Mutating a nanobody against a PemK/MazF family toxin

The target is a type II toxin-antitoxin system PemK/MazF family toxin from Nitrospirota.

Target sequence: MLKQRDVVLIPIPFTDLTSQKKRPAVIVSSDSYNATHEDIVVVALTSNIEPRDFSVSVTSDDLEVGILKVPSIIRVDKIYTLNKTIVVQVFGRVTHDILRKINEHLLVLTEQVP

Starting nanobody, numbered sequentially along the chain: QVQLVESGGGLVQAGGSLRLSCAASGILDDIVLMGWYRQAPGKERELVAGIITIGGSTYYADSVKGRFTISRDNAKNTVYLQMNSLKPEDTAVYYCAADEYIVGPVDYWGQGTQVTVSS

Folding the sequences together gives this model.
């Protein structure tokens, strides 16, 4: 069963690449959402560590389960809704602290302008 | 569908240098990370250095920073590890690795090459 904070491999072309490219992502949709819907919501995980807004830095220590081979970032502004059936593999799960940081960025990303 | 062939290992005195090579062949289009791991007797295999194939960003274990340099020759599909200022604790079997993803286990291993540093 797919769960919040899972690190998954998905076949999503990020706006600049062709089909069949598989990329890691982190499930941010809640366990209750995932259990009752065909879709999940994810944010992108990448080794391109150039400084960017709406990014969370991660290293191997930030995974409860699994292996992250190089320092990476989570692009919180790269959000995708996907059917569960396209998930190729689950590689691990990020810590609750990482999810908290992701949620902080999501709140800023979607905040109502005064 | 990827083959990795290492070379360049051997015996060297402390303070010396060695250059390891890893020639990659096969279907390489999906490889995003190449690198070197090592395993000393009685220890776990550890990452030594890695290079991202697009952009060329490099990563090093703390124990080798400033002494080792990873590089890649795209025309030859070859990754190098220049090892300078070698210490006896660098003694290990060194393995070339290639990965399709930055998460999960290594996808392809070479057979390994012995590096022995004498004091």
């Amino acid at each position: 069963m797919l769960k919040q904070r899972d690190v998954v491999l998905i076949p999503i072309p990020f706006t600049d690449l062709t089909s069949q490219k598989k990329r890691p992502a982190v499930i941010v949709s809640s366990d209750s959402y995932n259990a009752t819907h065909e879709d999940i919501v994810v944010v992108a995980l990448t080794s391109n560590i150039e400084p960017r807004d709406f990014s969370v830095s991660v290293t191997s220590d930030d995974l409860e389960v699994g292996i992250l081979k190089v320092p990476s970032i989570i692009r919180v502004d790269k959000i995708y809704t996907l059917n569960k059936t396209i998930v190729v593999q689950v590689f691990g799960r990020v810590t609750h602290d990482i999810l908290r940081k992701i949620n902080e960025h999501l709140l800023v990303l979607t905040e109502q302008v005064p | 569908q990827v083959q990795l062939v290492e070379s360049g290992g051997g015996l060297v005195q402390a303070g010396g240098s060695l250059r390891l090579s890893c020639a990659a062949s096969g279907i390489l289009d999906d490889i995003v990370l190449m690198g070197w791991y090592r395993q000393a007797p009685g220890k776990e295999r550890e990452l030594v250095a890695g290079i991202i194939t697009i952009g060329g960003s490099t990563y090093y274990a703390d124990s080798v920073k400033g002494r080792f340099t990873i590089s890649r020759d795209n025309a030859k599909n070859t990754v190098y590890l220049q090892m300078n200022s070698l210490k006896p604790e660098d003694t290990a079997v060194y393995y070339c690795a290639a990965d399709e993803y930055i998460v999960g286990p290594v996808d392809y291993w070479g057979q390994g090459t012995q590096v022995t540093v004498s004091s």

All structures and outcomes described here are computed rather than measured, and real binding may differ.

Each variant is made from the template, the best nanobody so far, and compared with it. The first carries Ile52→Arg and Asp99→Ser. Ile52, in CDR2, grazes target Ser47 and Val70, while Asp99, in CDR3, forms a salt bridge with target Lys69. Predicted binding is about the same, and the template stays. Arg52 hydrogen bonds to the target backbone at Ser47 and Pro71 and reaches target Ile49, while Ser99 touches the lysine without pairing its charge. The gain and loss may cancel, or both may be small.

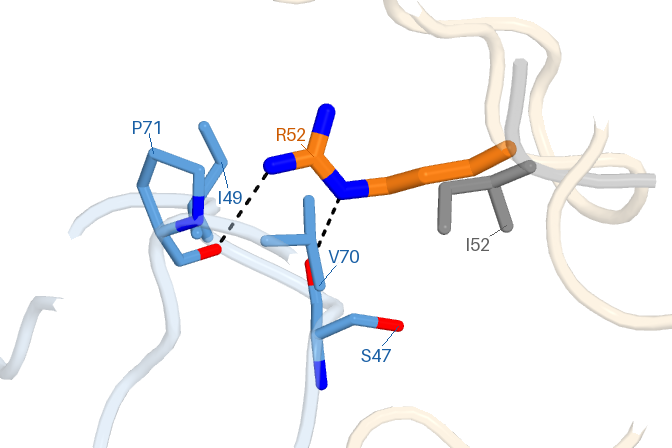
Ile52→Arg beside target Ser47, Ile49, Val70 and Pro71, with the old side chain gray, the new one orange and target residues blue. In every panel, a dashed line is a polar contact in that particular model; the text follows the consensus of the predictions, so the two can differ.

Next come Tyr59→Ser and Val106→Leu. Tyr59, in CDR2, rests against target Val70 and Pro71, and Val106, in CDR3, brushes target Lys69. The variant is predicted to bind far worse and cannot be placed reliably on the toxin. Losing an aromatic ring from a nonpolar patch is a plausible cause, although the leucine may contribute.

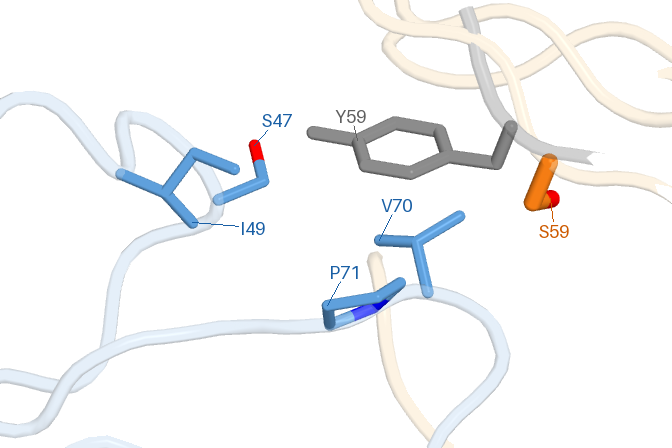
Tyr59→Ser near target Ser47, Ile49, Val70 and Pro71.

Val103→Ile and Gly104→Ser alter neighbors in CDR3. Val103 contacts target Pro24 and Phe91, and the Gly104 backbone hydrogen bonds to target Ile67 and Lys69. Predicted binding is much worse, with no dependable model of the complex. Glycine permits close approach and unusual backbone angles, so even serine might disturb these bonds, but this pair cannot assign the blame.

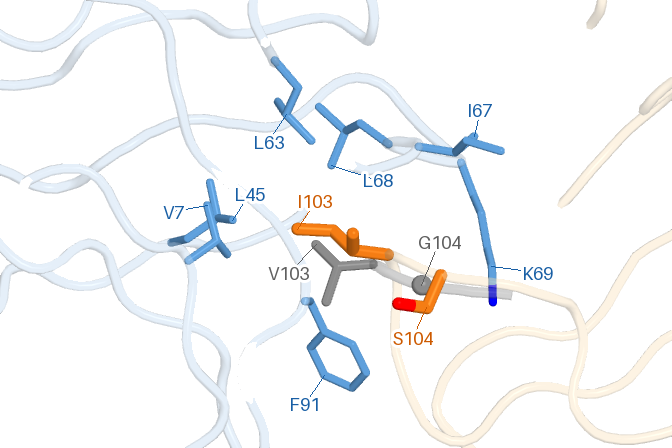
Val103→Ile and Gly104→Ser among target Val7, Ile67, Lys69 and Phe91.

Tyr59→Leu and Gly104→Gln replace the ring over target Val70 and Pro71 and the glycine bonded to target Ile67 and Lys69. This variant is expected to bind far worse, and its position is uncertain. Leucine lacks the ring's flat face, and glutamine may crowd the backbone contact.

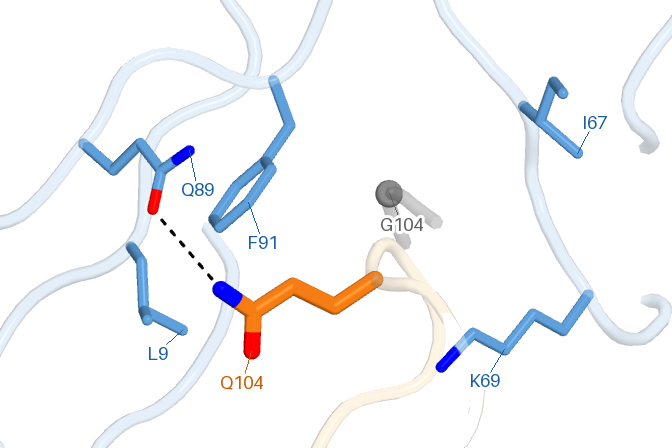
Gly104→Gln near target Ile67, Lys69 and Phe91.

Ile102→Val is paired with Gly104→Asp, at the same backbone-bonded glycine. Ile102, in CDR3, nestles among target Pro24, Thr46, Ser47, Leu68 and Val70 and shares a backbone hydrogen bond with target Lys69. Predicted binding falls sharply, leaving no clear arrangement. Aspartate might seem to suit the nearby lysine, but any side chain could obstruct the glycine's close fit, and valine may fit its own site poorly.

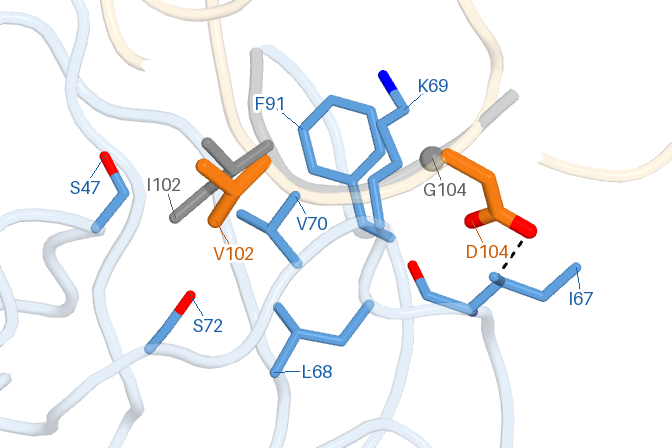
Ile102→Val and Gly104→Asp beside target Ser47, Ile67, Leu68, Lys69 and Val70.

Asp99→Gly and Pro105→Arg both concern target Lys69, which pairs with the aspartate and hydrogen bonds to the proline's backbone. The pair is predicted to bind much worse, and no trustworthy complex emerges. Both mutations could loosen CDR3, and they exchange a negative charge for a positive one near the lysine.

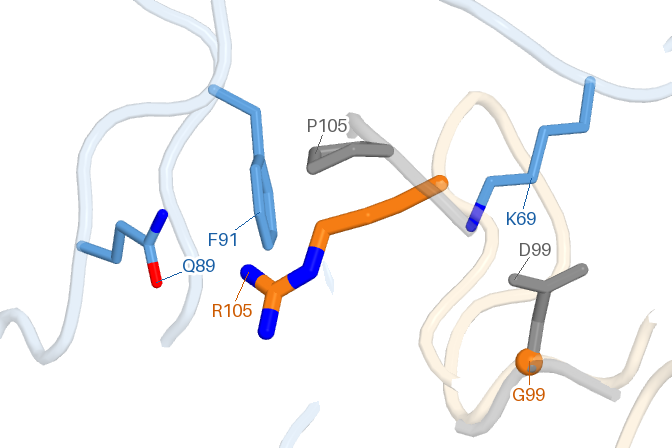
Pro105→Arg and Asp99→Gly near target Lys69, Gln89 and Phe91, with the variant laid onto the template's pose.

Val103→Leu and Gly104→Leu enlarge the residues facing target Pro24 and Phe91 and target Ile67 and Lys69, respectively. The prediction is for far worse binding, without a settled orientation. Extra hydrophobic bulk probably cannot help where the backbone needs to lie close.

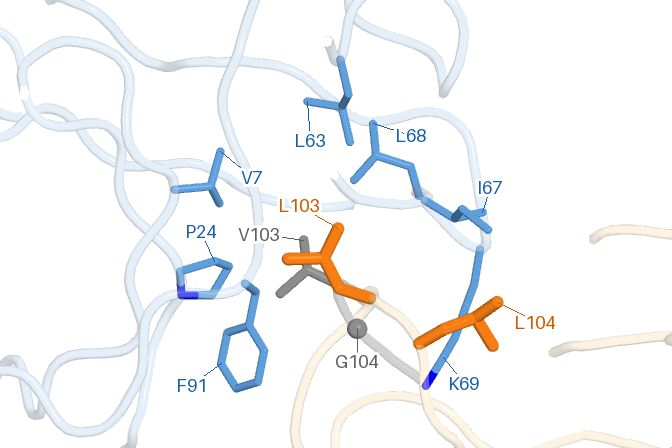
Val103→Leu and Gly104→Leu among target Pro24, Ile67, Lys69 and Phe91.

Ile52→Asp replaces a light contact with target Ser47 and Val70, and Val103→Pro changes the residue against target Pro24 and Phe91. Predicted binding is essentially unchanged, so neither is kept. Asp52 hydrogen bonds to target Ser47. Pro103 retains the valine's partners, adds target Val7 and bonds through its backbone to target Lys69, but the nanobody's Ile102 loses target Pro24 and Val70. Position 103 apparently accepts another compact nonpolar residue.

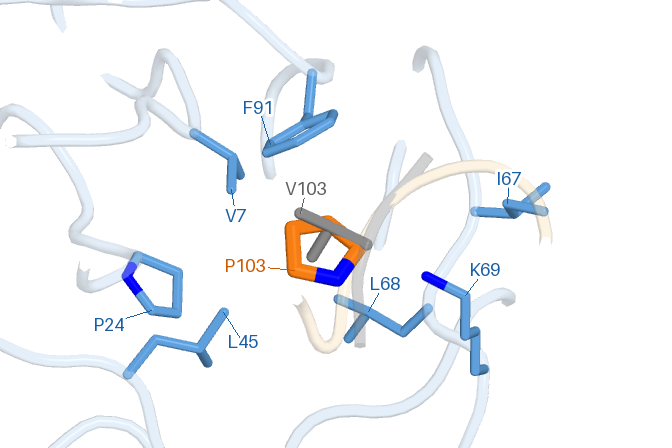
Val103→Pro beside target Val7, Pro24, Lys69 and Phe91.

Tyr59→Phe removes the hydroxyl from the ring on target Val70 and Pro71, while Gly104→Pro constrains the backbone bonded to target Ile67 and Lys69. The variant is predicted to bind far worse, and its placement is unreliable. Proline is the likelier culprit, since it restricts backbone angles and has no amide hydrogen to donate.

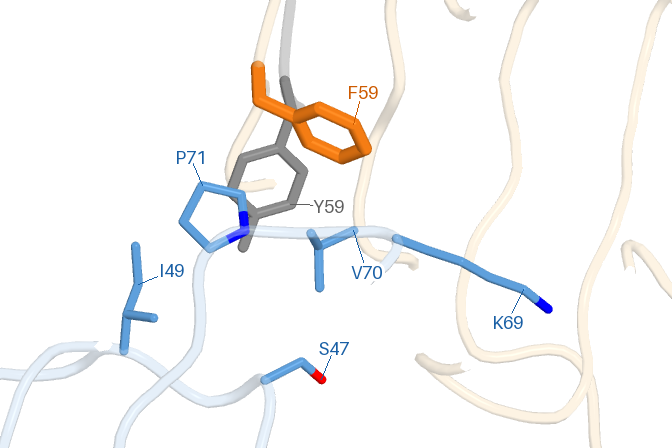
Tyr59→Phe near target Lys69, Val70 and Pro71.

Asp99→His replaces the salt bridge partner of target Lys69, and Ile102→Val shortens the side chain between target Pro24 and Val70. Much worse binding is predicted, with no credible complex to inspect. Histidine may sit badly beside the lysine, but valine has now appeared in two such losses, and the causes cannot be separated.

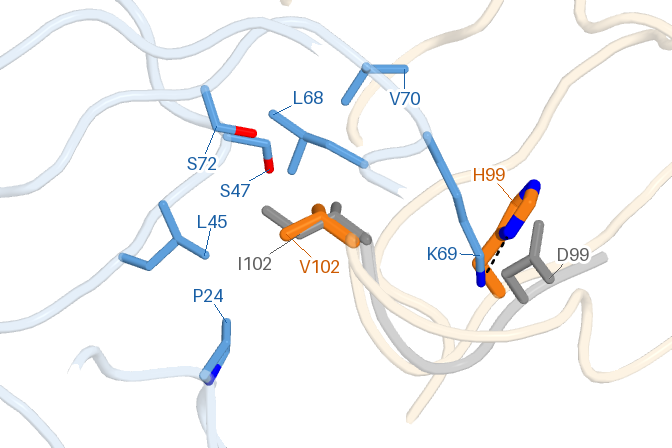
Ile102→Val and Asp99→His near target Pro24, Ser47, Lys69 and Val70.

Tyr101→Thr accompanies Val103→Ile. Tyr101, in CDR3, lies against target Leu9, Lys22 and Phe91, and Val103 against target Pro24 and Phe91. Binding is expected to be about the same, and the template stands. Thr101 keeps the contact with target Leu9 and a backbone bond to target Lys69, while Ile103 meets target Val7 and Phe91. The ring at 101 thus seems dispensable here, and the tolerance of Ile103 points to Gly104→Ser as the earlier problem.

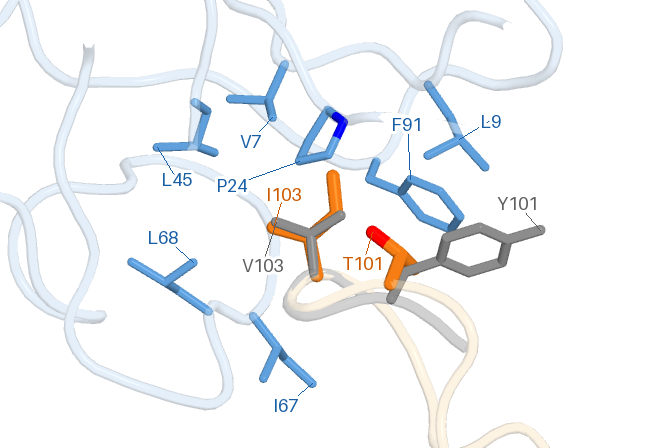
Val103→Ile and Tyr101→Thr among target Val7, Leu9, Pro24 and Phe91.

Ile52→Thr changes a marginal contact with target Ser47 and Val70, and Ile102→Tyr puts a ring into the site lined by target Pro24, Thr46 and Leu68. The variant is predicted to bind worse, and its position is in doubt. Since position 52 has accepted quite different residues, crowding by the tyrosine is the more likely explanation.

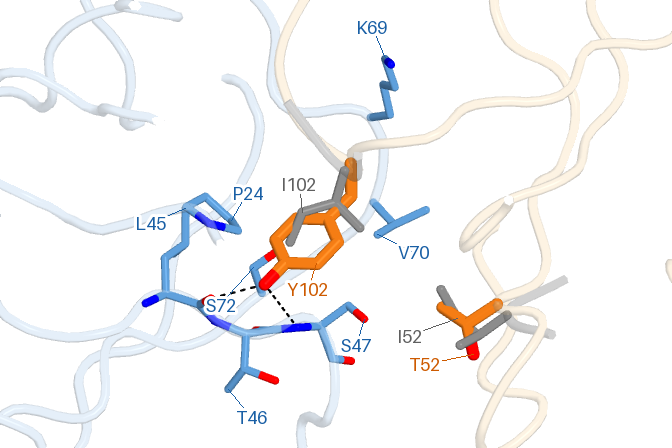
Ile102→Tyr and Ile52→Thr near target Pro24, Thr46, Ser47 and Val70.

Tyr59→Phe returns at the target's Val70 and Pro71 patch, now with Ile102→Gln in the site beside target Pro24 and Leu68. Predicted binding holds level, and neither mutation is adopted. Phe59 keeps the ring's contacts and adds target Lys69, which suggests that Gly104→Pro caused the earlier loss. Gln102 gives up some nonpolar contacts but hydrogen bonds to the backbone of target Leu45, perhaps in compensation.

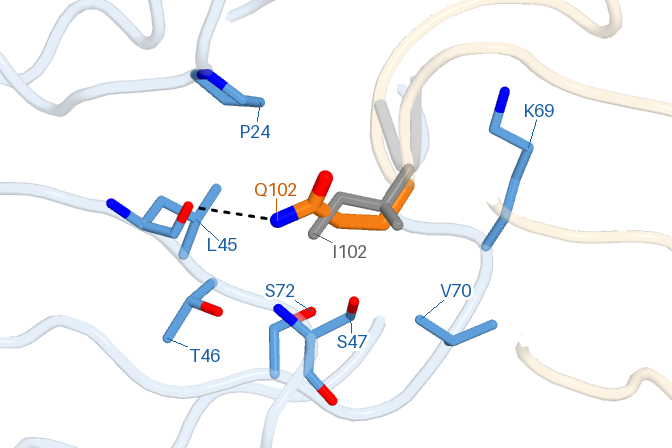
Ile102→Gln beside target Leu45, Ser47, Lys69 and Val70.

Ile52→Arg, at the light contact with target Ser47 and Val70, is now combined with Ile102→Pro, at the residue nestled by target Pro24 and bonded to target Lys69. This variant is predicted to bind better and becomes the template. Arg52 again bonds to the target backbone at Ser47 and Pro71. Pro102 touches only target Pro24 and Ser47 but keeps the backbone bond, which proline can make through its carbonyl. It may hold CDR3 in a suitable shape, although neither mutation is tested alone.

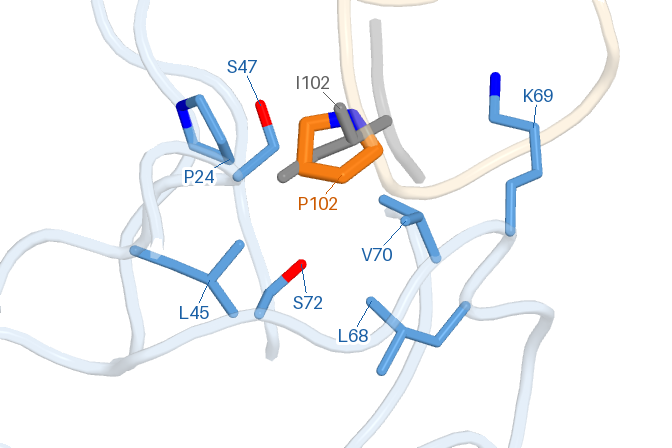
Ile102→Pro among target Pro24, Ser47, Lys69 and Val70.

Arg52→Ile withdraws the side chain bonded to target Ser47 and Pro71, and Gly104→Asp again alters the glycine against target Ile67 and Lys69. Predicted binding is far worse, and the complex is poorly defined. The lost arginine may matter, but every variant that replaces Gly104 has fared this way.

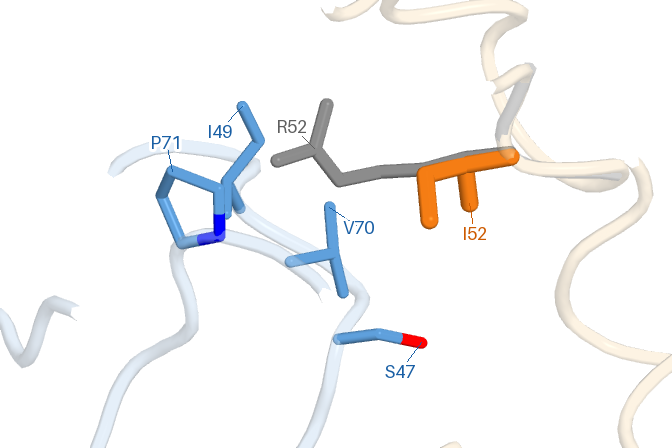
Arg52→Ile near target Ser47, Ile49, Val70 and Pro71, with the variant laid onto the template's pose.

Val32→Glu in CDR1 and Ser57→Thr in CDR2 change residues that only skim target Ser47 and Ile49, respectively. Better binding is predicted, and both mutations enter the template. Glu32 hydrogen bonds to target Ser47, and Thr57 settles against target Ile49. The nanobody's Arg52 trades its bonds to the target backbone for one to the Ser47 side chain and meets target Asn48, while its Tyr59 bonds to that serine's backbone. The gain may come from this polar network, the threonine's added methyl group, or both.

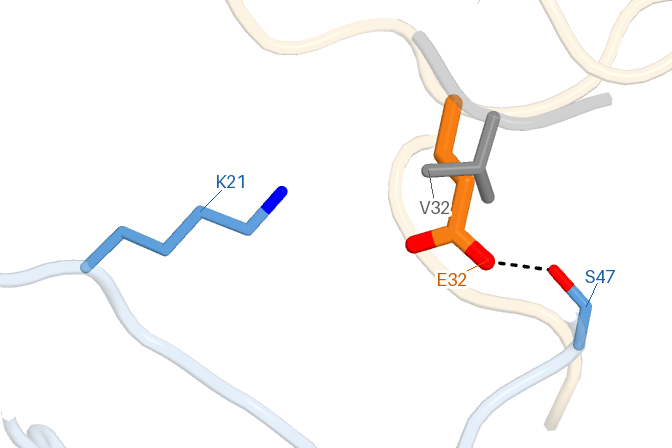
Val32→Glu near target Lys21 and Ser47.

Leu33→Gly removes a CDR1 side chain from target Val70, and Pro102→Lys replaces the ring against target Pro24 and Ser47. The variant is expected to bind much worse and has no reliable placement. Glycine gives up a hydrophobic contact, while lysine may bring too much length and charge into a confined site.

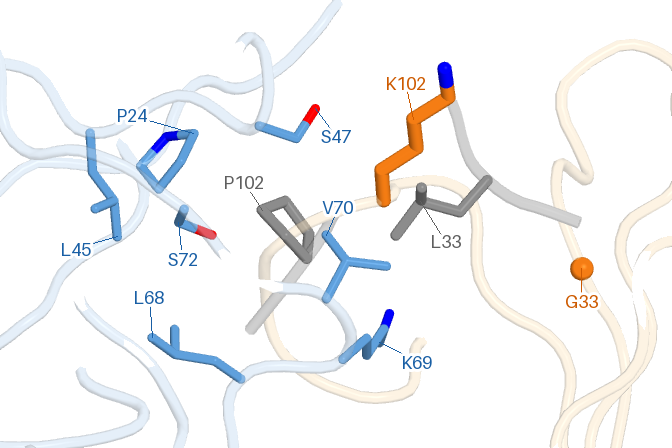
Pro102→Lys and Leu33→Gly near target Pro24, Ser47, Lys69 and Val70.

Arg52→Leu and Tyr59→Asp both replace hydrogen bond partners of target Ser47, and the tyrosine also covers target Ile49, Val70 and Pro71. The pair is predicted to bind worse. Leu52 touches target Ser47 and Val70 without hydrogen bonding, Asp59 reaches only target Pro71, and the nanobody's Thr57 loses target Ile49. Thinning both the polar network and the nonpolar cover probably explains the decline.

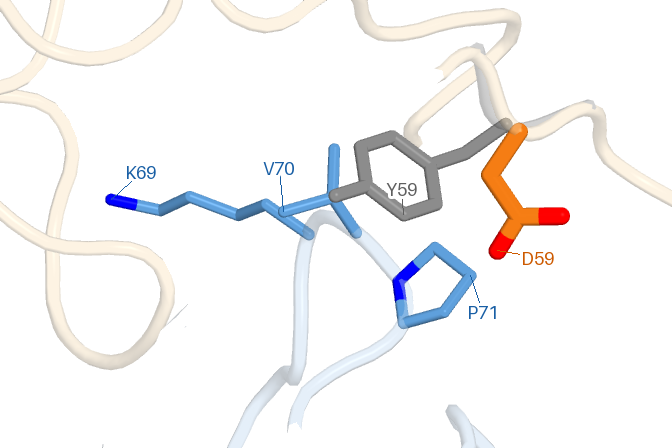
Tyr59→Asp near target Lys69, Val70 and Pro71, with the template laid onto the variant's pose.

Ile54→Glu changes a CDR2 residue with no lasting target contact, and Asp99→Ser removes the salt bridge to target Lys69. This variant is predicted to bind better and becomes the template. Glu54 also makes no lasting contact, Ser99 still touches the lysine, and the nanobody's Val103 gains a backbone hydrogen bond to it. The contacts do not clearly explain the gain, but the salt bridge appears unnecessary.

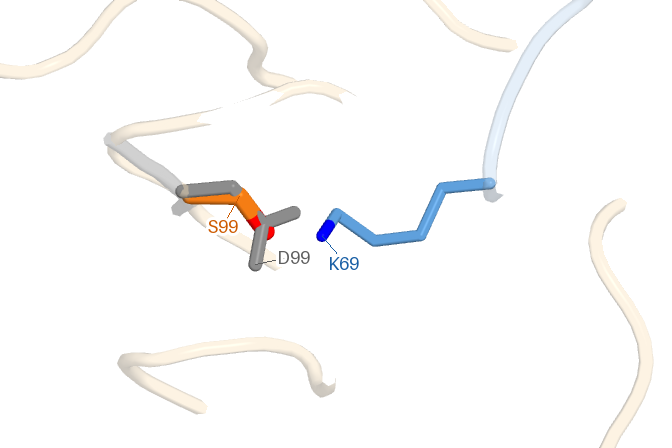
Asp99→Ser beside target Lys69.

This last template is the best design overall and is predicted to bind far better than the starting nanobody. It carries Val32→Glu, Ile52→Arg, Ile54→Glu, Ser57→Thr, Asp99→Ser and Ile102→Pro.

Final sequence: QVQLVESGGGLVQAGGSLRLSCAASGILDDIELMGWYRQAPGKERELVAGIRTEGGTTYYADSVKGRFTISRDNAKNTVYLQMNSLKPEDTAVYYCAASEYPVGPVDYWGQGTQVTVSS

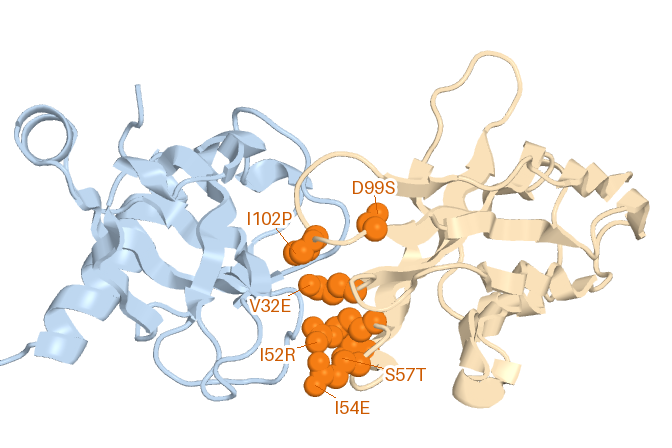
The final complex, with the target pale blue, the nanobody pale orange and side chains that differ from the start as orange spheres.

For this toxin, the predictions favor a CDR3 whose backbone, from residue 101 to 105, hydrogen bonds to target Lys69 and, at Gly104, to target Ile67. They favor proline at 102 and a compact nonpolar residue at 103, facing target Val7, Pro24 and Phe91. Tyr101 covers target Leu9 and Phe91 but seems replaceable, and serine suffices at 99. Around target Ser47, they favor the hydrogen bonding side chains Glu32, Arg52 and Tyr59. The ring at 59, together with Leu33 and Thr57, also covers the nonpolar surface of target Ile49, Val70 and Pro71.

The predictions argue most consistently against any side chain at 104. They also disfavor losing the aromatic ring at 59, placing valine, tyrosine or lysine at 102, and removing Leu33 or Pro105, although each of these was tried only alongside another mutation.